Nanobody replacements against a BRCT domain-containing protein

The starting design was a nanobody (VHH) modeled against a BRCT domain-containing protein from a Candidatus Nealsonbacteria bacterium. All structures and effects on binding here were computed, and none has been tested by experiment.

Target sequence: MIRNLKKLGLRFKSERQIPKRTFLKGKTFVFTGELAFITRQEAETKVRKLGGHPSSSVSKRTDFVIAGKNPGSKYKKAQKLGVKIISEQEFLNMISKESTGLMPISK

Starting nanobody: QVQLVESGGGLVQPGGSLRLSCAASRSITSDDGMGWYRQAPGKERESVASHLVNDYILYADSVKGRFTISRDNAKNTVYLQMNSLKPEDTAVYYCTTGRLYSPEVSWGQGTQVTVSS

Co-folded model of the target and the binder:
């Protein structure tokens, strides 16, 4: 017996969203180590609110690894796979430009 | 190594106010983030407030409107003004700092805040 896997009754109101909520769309983030300014749960929530995807594992498709104090095996895996590693404050600075409502000119 | 020394904690009644200070052992510039965590006994640490680069300020939802973070880079100091204190604000408050392009961070020894009648 084959169950219908199609989406039924999907009527989405498609309209212009506030651009802030898609700032990180298509981006995958992994957090490792202890963060100094926000908790890991708070950081992951911020990623989701901006349209990004926090993940529990590092892969070649990971866009950023955010490393805090005493990072573990995810840090080593990011180094091995050549995934970009940034600090907590680099991450917060990245998203703060969107959160302030100003469009920073980074060039 | 940066050393951070918190002060200003103490015992206060619900609805009261306290001002925490955190002095750093080195120059603090606009490229340094400074912030506050707290930890109550038997609980995980939680962020409270941060004053980051580009004057980006973060507050935990539980303290928005009651707490104000500020900093004086000339004195290498960050402050936390805590108003309308509640028993659930009881915790050890830790100062933190970190540079923009470094995963290395520093934490102070903490200062106790107790909100109780």
């Amino acid at each position: 017996m084959i169950r219908n896997l199609k989406k039924l009754g999907l009527r989405f109101k498609s309209e212009r969203q506030i651009p802030k909520r898609t700032f990180l769309k298509g981006k995958t983030f992994v957090f490792t180590g202890e963060l100094a300014f926000i908790t890991r749960q708070e950081a992951e929530t911020k990623v989701r609110k901006l349209g990004g995807h926090p993940s529990s594992s590092v892969s070649k498709r990971t866009d950023f690894v955010i490393a805090g104090k005493n990072p573990g095996s995810k840090y080593k895996k990011a180094q091995k796979l050549g995934v970009k590693i940034i600090s907590e404050q680099e991450f917060l600075n990245m998203i703060s430009k969107e959160s302030t409502g100003l469009m920073p000119i980074s060039k | 190594q940066v050393q951070l020394v918190e002060s200003g904690g103490g015992l206060v009644q619900p609805g009261g106010s306290l001002r925490l200070s955190c002095a750093a052992s080195r120059s603090i510039t606009s490229d340094d983030g400074m912030g506050w965590y707290r930890q109550a006994p038997g609980k995980e640490r939680e962020s409270v407030a941060s004053h980051l680069v580009n004057d980006y300020i973060l507050y935990a939802d539980s303290v928005k409107g009651r707490f104000t973070i500020s900093r004086d880079n000339a004195k290498n100091t960050v402050y936390l003004q805590m108003n309308s204190l509640k028993p659930e604000d009881t915790a050890v408050y830790y100062c933190t700092t970190g540079r923009l392009y470094s995963p290395e961070v520093s934490w102070g020894q903490g200062t106790q805040v107790t909100v109780s009648s």

Numbering is sequential along each chain, not by an antibody scheme. The binder's framework Y37 and CDR2 S50 hydrogen bonded to the backbone of the target's L35–I38 loop. CDR2 also covered target F37 and a helix carrying Q89, L92 and N93, which CDR3 reached as well. Every replacement below is in the binder.

Trial 1. G33->F and V53->P were applied to the starting design. CDR1 G33 had grazed target F37 and Q89, while CDR2 V53 had packed against Q89 and N93, with a backbone hydrogen bond to Q89. Predicted binding was stronger, and this became the running best. The pose shifted, with F33 resting on target F37, Q89 and L92, and P53 making no lasting contact. Filling space beside these largely nonpolar residues probably helped, though neither replacement was isolated.

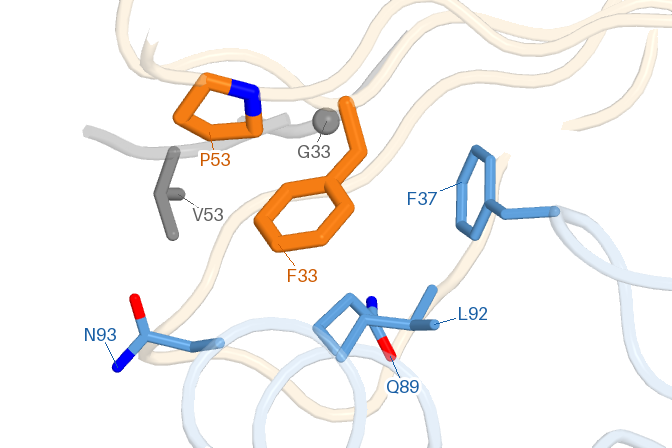
G33->F and V53->P near target F37, Q89, L92 and N93, with old side chains gray, new ones orange and target residues blue. Throughout, dashed lines are the polar contacts of just the one model drawn; a bond that most other predictions lack is treated as absent in the text.

Trial 2. L58->A shortened a CDR2 residue lying against target I38, and E104->Q neutralized a CDR3 residue that brushed Q89. The predicted effect was strongly negative. No reliable pose emerged, perhaps because alanine left the hydrophobic I38 uncovered.

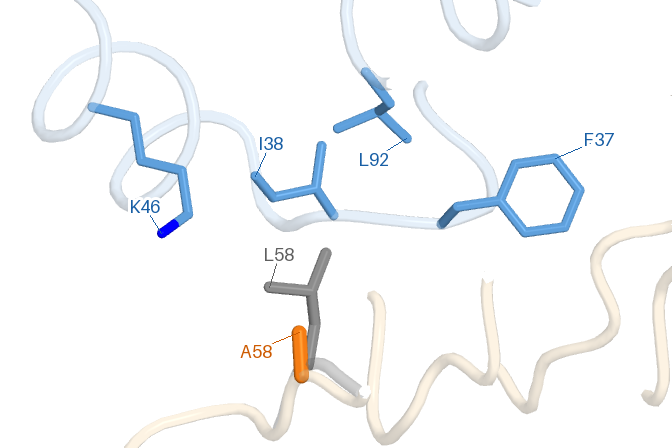
L58->A, overlaid on the earlier pose, near target F37, I38 and L92.

Trial 3. S50->G was paired with P103->I. S50 had hydrogen bonded to the backbone of target F37, and CDR3 P103 had skimmed S87 and Q89. The variant was a much poorer predicted binder and could not be placed confidently. Losing serine's hydroxyl or proline's restraint on the loop could explain this.

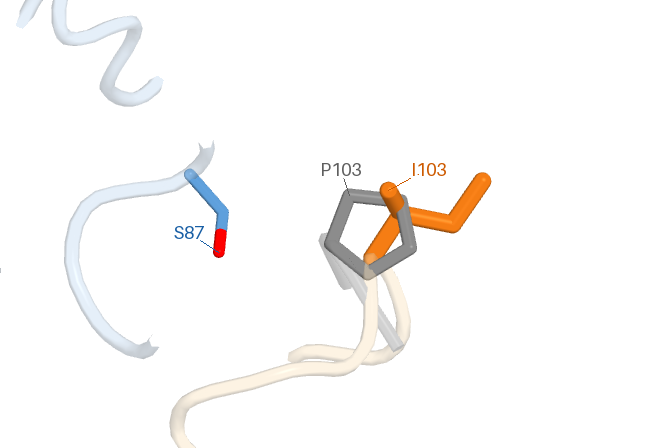
P103->I, overlaid on the earlier pose, near target S87.

Trial 4. G98->W and S102->Q both changed CDR3, where G98 had lightly touched target F37 and Q89 and the S102 backbone had hydrogen bonded to Q89. Predicted binding was far weaker, with no dependable pose. Tryptophan may have been too large for the space glycine occupied.

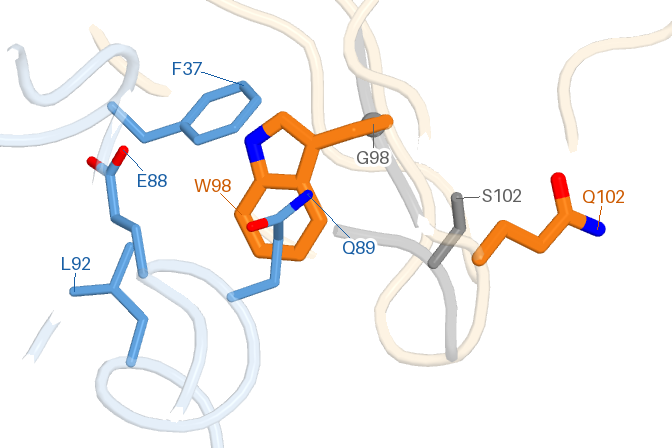
G98->W and S102->Q, overlaid on the earlier pose, near target F37, Q89 and L92.

Trial 5. F33->S removed the ring lying on target F37, Q89 and L92, while R99->T replaced a CDR3 residue at the fringe of Q89. The predicted effect was sharply negative, leaving the pose uncertain. A small polar serine would probably cover that patch poorly.

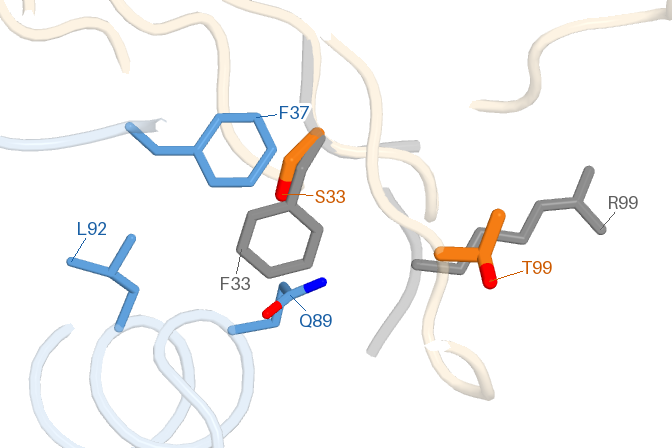
F33->S and R99->T, overlaid on the earlier pose, near target F37, Q89 and L92.

Trial 6. F33->W enlarged the same ring, and S50->N altered the hydrogen-bonding partner of the target's F37 backbone. This was a far poorer predicted binder, without a trustworthy pose. Both residues bordered F37, so either larger side chain might have crowded it.

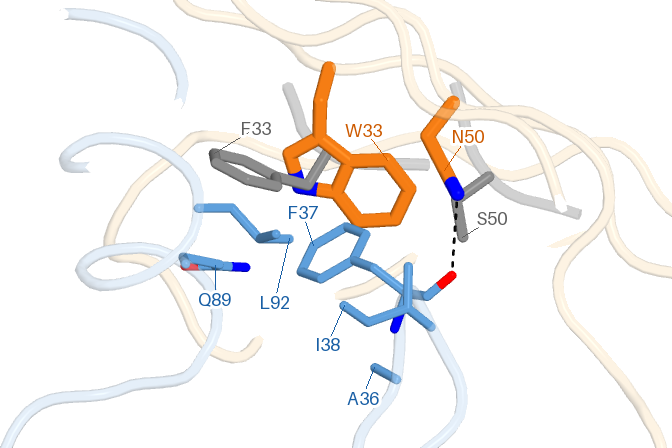
F33->W and S50->N near target A36, F37, Q89 and L92.

Trial 7. L58->Q changed the residue against target I38, and S102->N the one whose backbone bonded to Q89. Predicted binding was weaker. Both contacts survived and binder T96 gained a hold on target A36, but binder Y56 lost its hydrogen bond to target K46. Polar glutamine may have suited I38 less well than leucine.

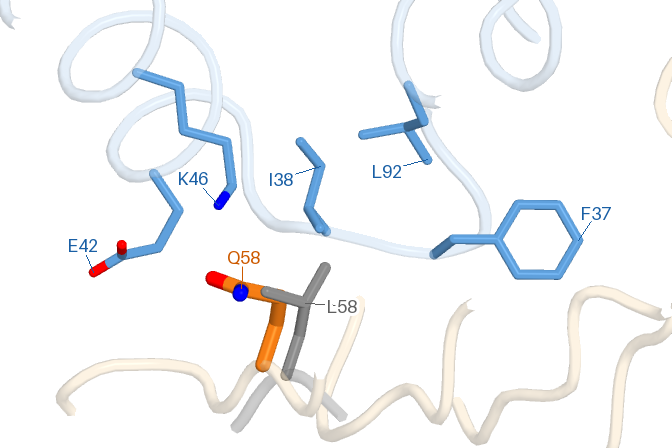
L58->Q near target I38, E42 and K46.

Trial 8. R99->T was combined with L100->I in CDR3. R99 had only brushed target Q89, whereas L100 had rested on E90 and N93. The predicted effect was positive, and both were carried into the running best. T99 stayed marginal, while I100 lay against Q89 and N93, where its branched shape may have fitted the helix better. Finding R99->T tolerated here suggested that F33->S had caused the loss in trial 5.

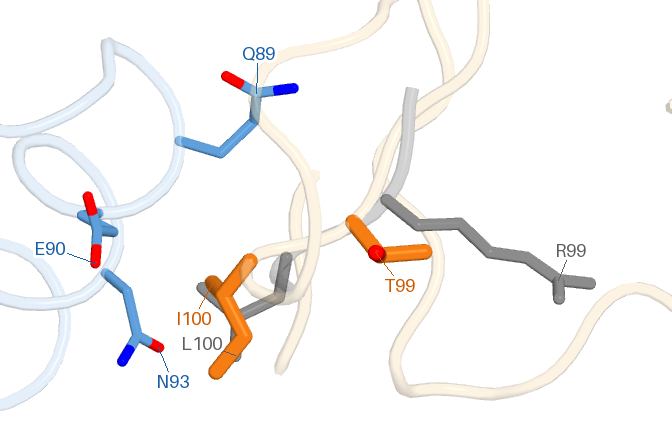
L100->I and R99->T near target Q89, E90 and N93.

Trial 9. F33->P and G35->A changed CDR1, where F33 had covered target F37, Q89 and L92 and G35 had scarcely reached F37. The variant was a better predicted binder and became the running best. In a shifted pose, P33 kept those partners, A35 packed against F37, and binder L52 gained contact with F37 and I38. Binder R45 lost its salt bridge to target E34. Compact nonpolar side chains probably allowed a closer fit, and position 33 evidently did not need an aromatic ring.

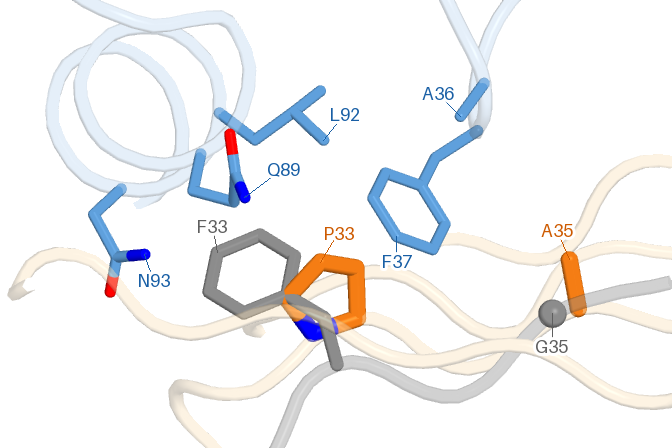
F33->P and G35->A near target F37, Q89 and L92.

Trial 10. G98->T and T99->M replaced residues with only glancing contacts, G98 with target F37 and Q89 and T99 with Q89. Predicted binding was much weaker. T98 packed against both partners and hydrogen bonded to Q89, while M99 made no lasting contact. However, binder I100 lost target E90 and N93, and binder S102 lost its bond to Q89, suggesting that added bulk displaced CDR3.

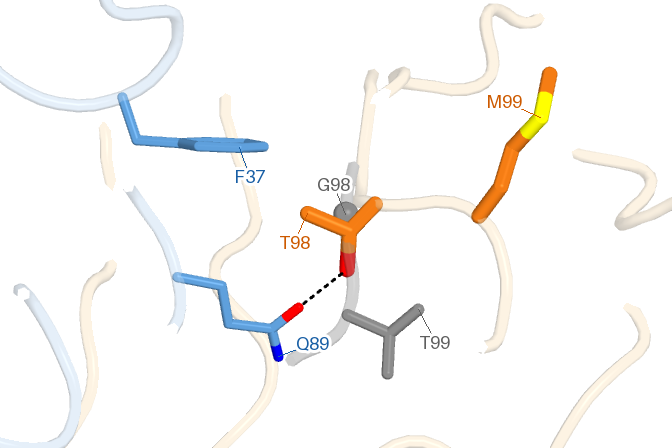
G98->T and T99->M near target F37 and Q89.

Trial 11. L52->Y changed the CDR2 residue nestled among target F37, I38 and L92, and T99->E put a charge at the edge of Q89. The predicted effect was heavily negative, and no convincing pose was found. Tyrosine may have overfilled the site, or glutamate may have been repelled by the target's nearby E90.

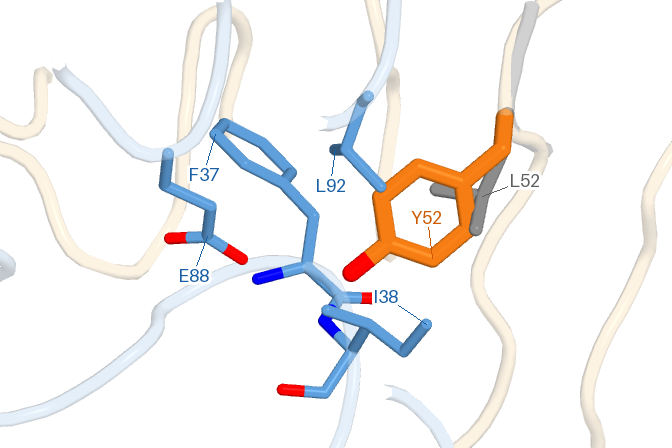
L52->Y, overlaid on the earlier pose, near target F37, I38 and L92.

Trial 12. L52->S and L58->R replaced the leucine on target F37, I38 and L92 and the one on I38 and E42. The result was a much poorer predicted binder whose placement was unresolved. Arginine could in principle pair with E42, but stripping hydrophobic cover from I38 probably mattered more.

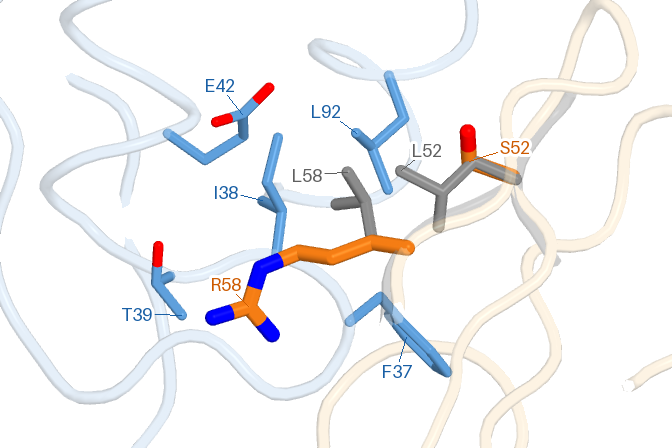
L58->R and L52->S, overlaid on the earlier pose, near target F37, I38, E42 and L92.

Trial 13. L52->V and L58->I kept those same positions, on either side of target I38, aliphatic. Predicted binding was weaker. I58 retained I38 and E42, and binder N54 gained a hydrogen bond to target S99, but V52 reached only F37 and L92. Leucine's extra length probably mattered at position 52.

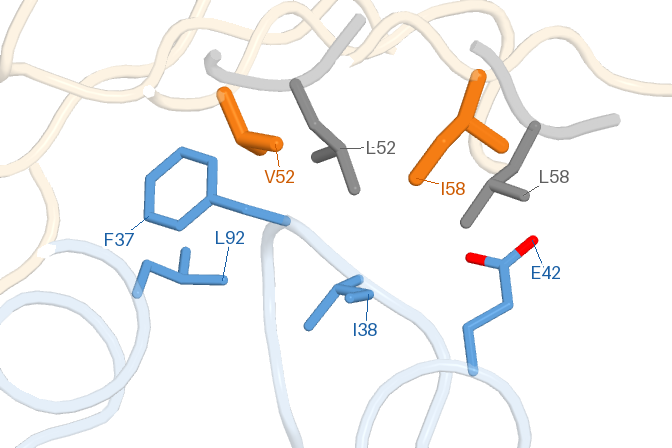
L52->V and L58->I near target F37, I38, E42 and L92.

Trial 14. A35->M lengthened the side chain against target F37, and P53->H replaced a proline that by now rested on L92. The predicted effect was strongly negative, with no credible pose. Methionine may have clashed with F37, or CDR2 may have depended on proline's rigidity.

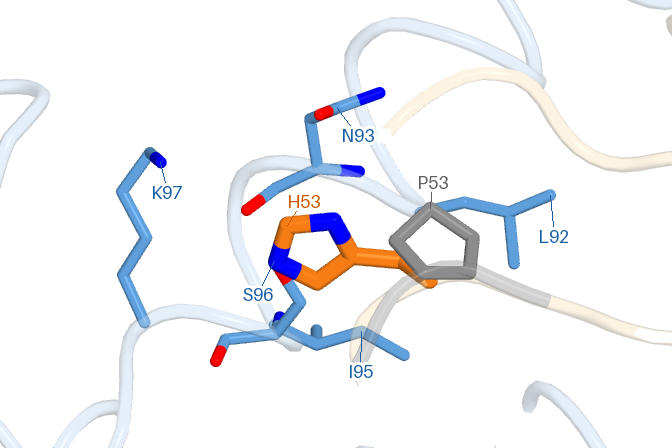
P53->H, overlaid on the earlier pose, near target L92, N93 and S96.

Trial 15. D31->E accompanied P103->T. CDR1 D31 had packed against target N93 and bonded to it through its backbone, while P103 had grazed S87 and Q89. Predicted binding was far weaker. E31 gained a salt bridge to target K97, but T103 moved toward A67–K69, and binder I100 and S102 lost the same contacts as in trial 10. As in trial 3, removing proline may have loosened CDR3.

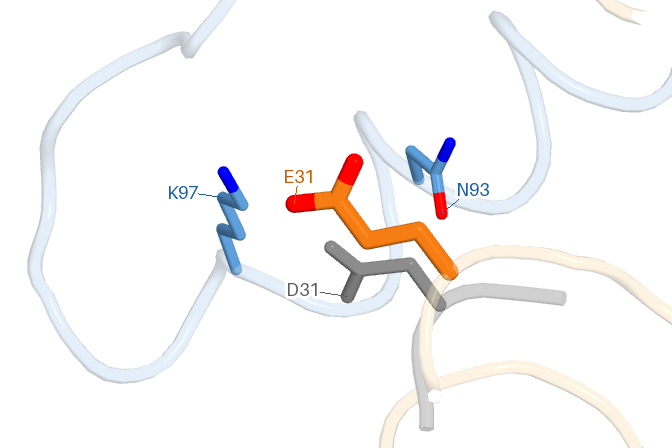
D31->E near target N93 and K97.

Trial 16. L52->G deleted the side chain among target F37, I38 and L92, and I100->V trimmed the one on Q89, E90 and N93. This was a far poorer predicted binder that yielded no reliable pose. Both replacements removed nonpolar surface, the larger loss probably being at position 52.

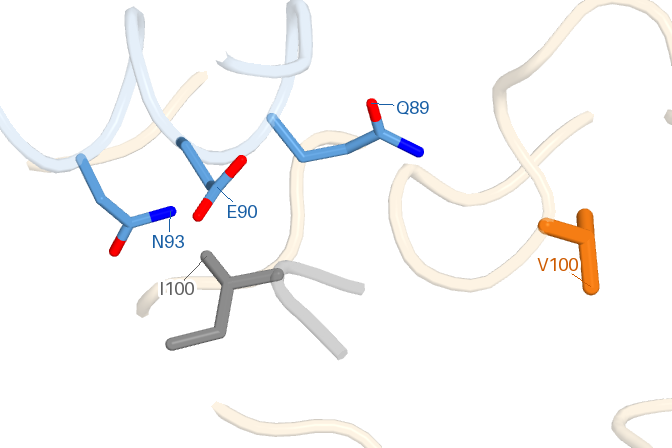
I100->V, overlaid on the earlier pose, near target Q89, E90 and N93.

The best design overall came from trial 9 and carried G33->P, G35->A, V53->P, R99->T and L100->I. It was a far better predicted binder than the start, although its modeled interface was only moderately confident.

Final nanobody: QVQLVESGGGLVQPGGSLRLSCAASRSITSDDPMAWYRQAPGKERESVASHLPNDYILYADSVKGRFTISRDNAKNTVYLQMNSLKPEDTAVYYCTTGTIYSPEVSWGQGTQVTVSS

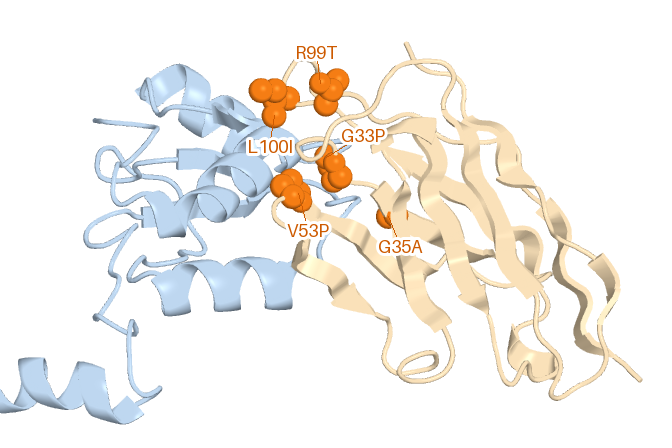
The final complex, with the target pale blue, the binder pale orange and side chains that differ from the start as orange spheres.

The predictions favor close nonpolar cover of target F37, I38 and L92: compact P33 and A35 in the binder's CDR1, and L52, P53 and L58 in CDR2. They also favor keeping binder Y37 and S50 hydrogen bonded to the target's loop backbone, and Y56 against target E42 and K46. Along the target's Q89–N93 helix, they favor binder I100, backbone hydrogen bonds from D31, S102 and E104, and a CDR3 retaining G98 and P103.

Because replacements came in pairs, these individual preferences remain inferences. The predictions argue against added bulk at binder positions 35, 50 and 98, serine or tryptophan at 33, exchanging either CDR2 leucine, and new polar contacts that cost CDR3 its hold on the helix.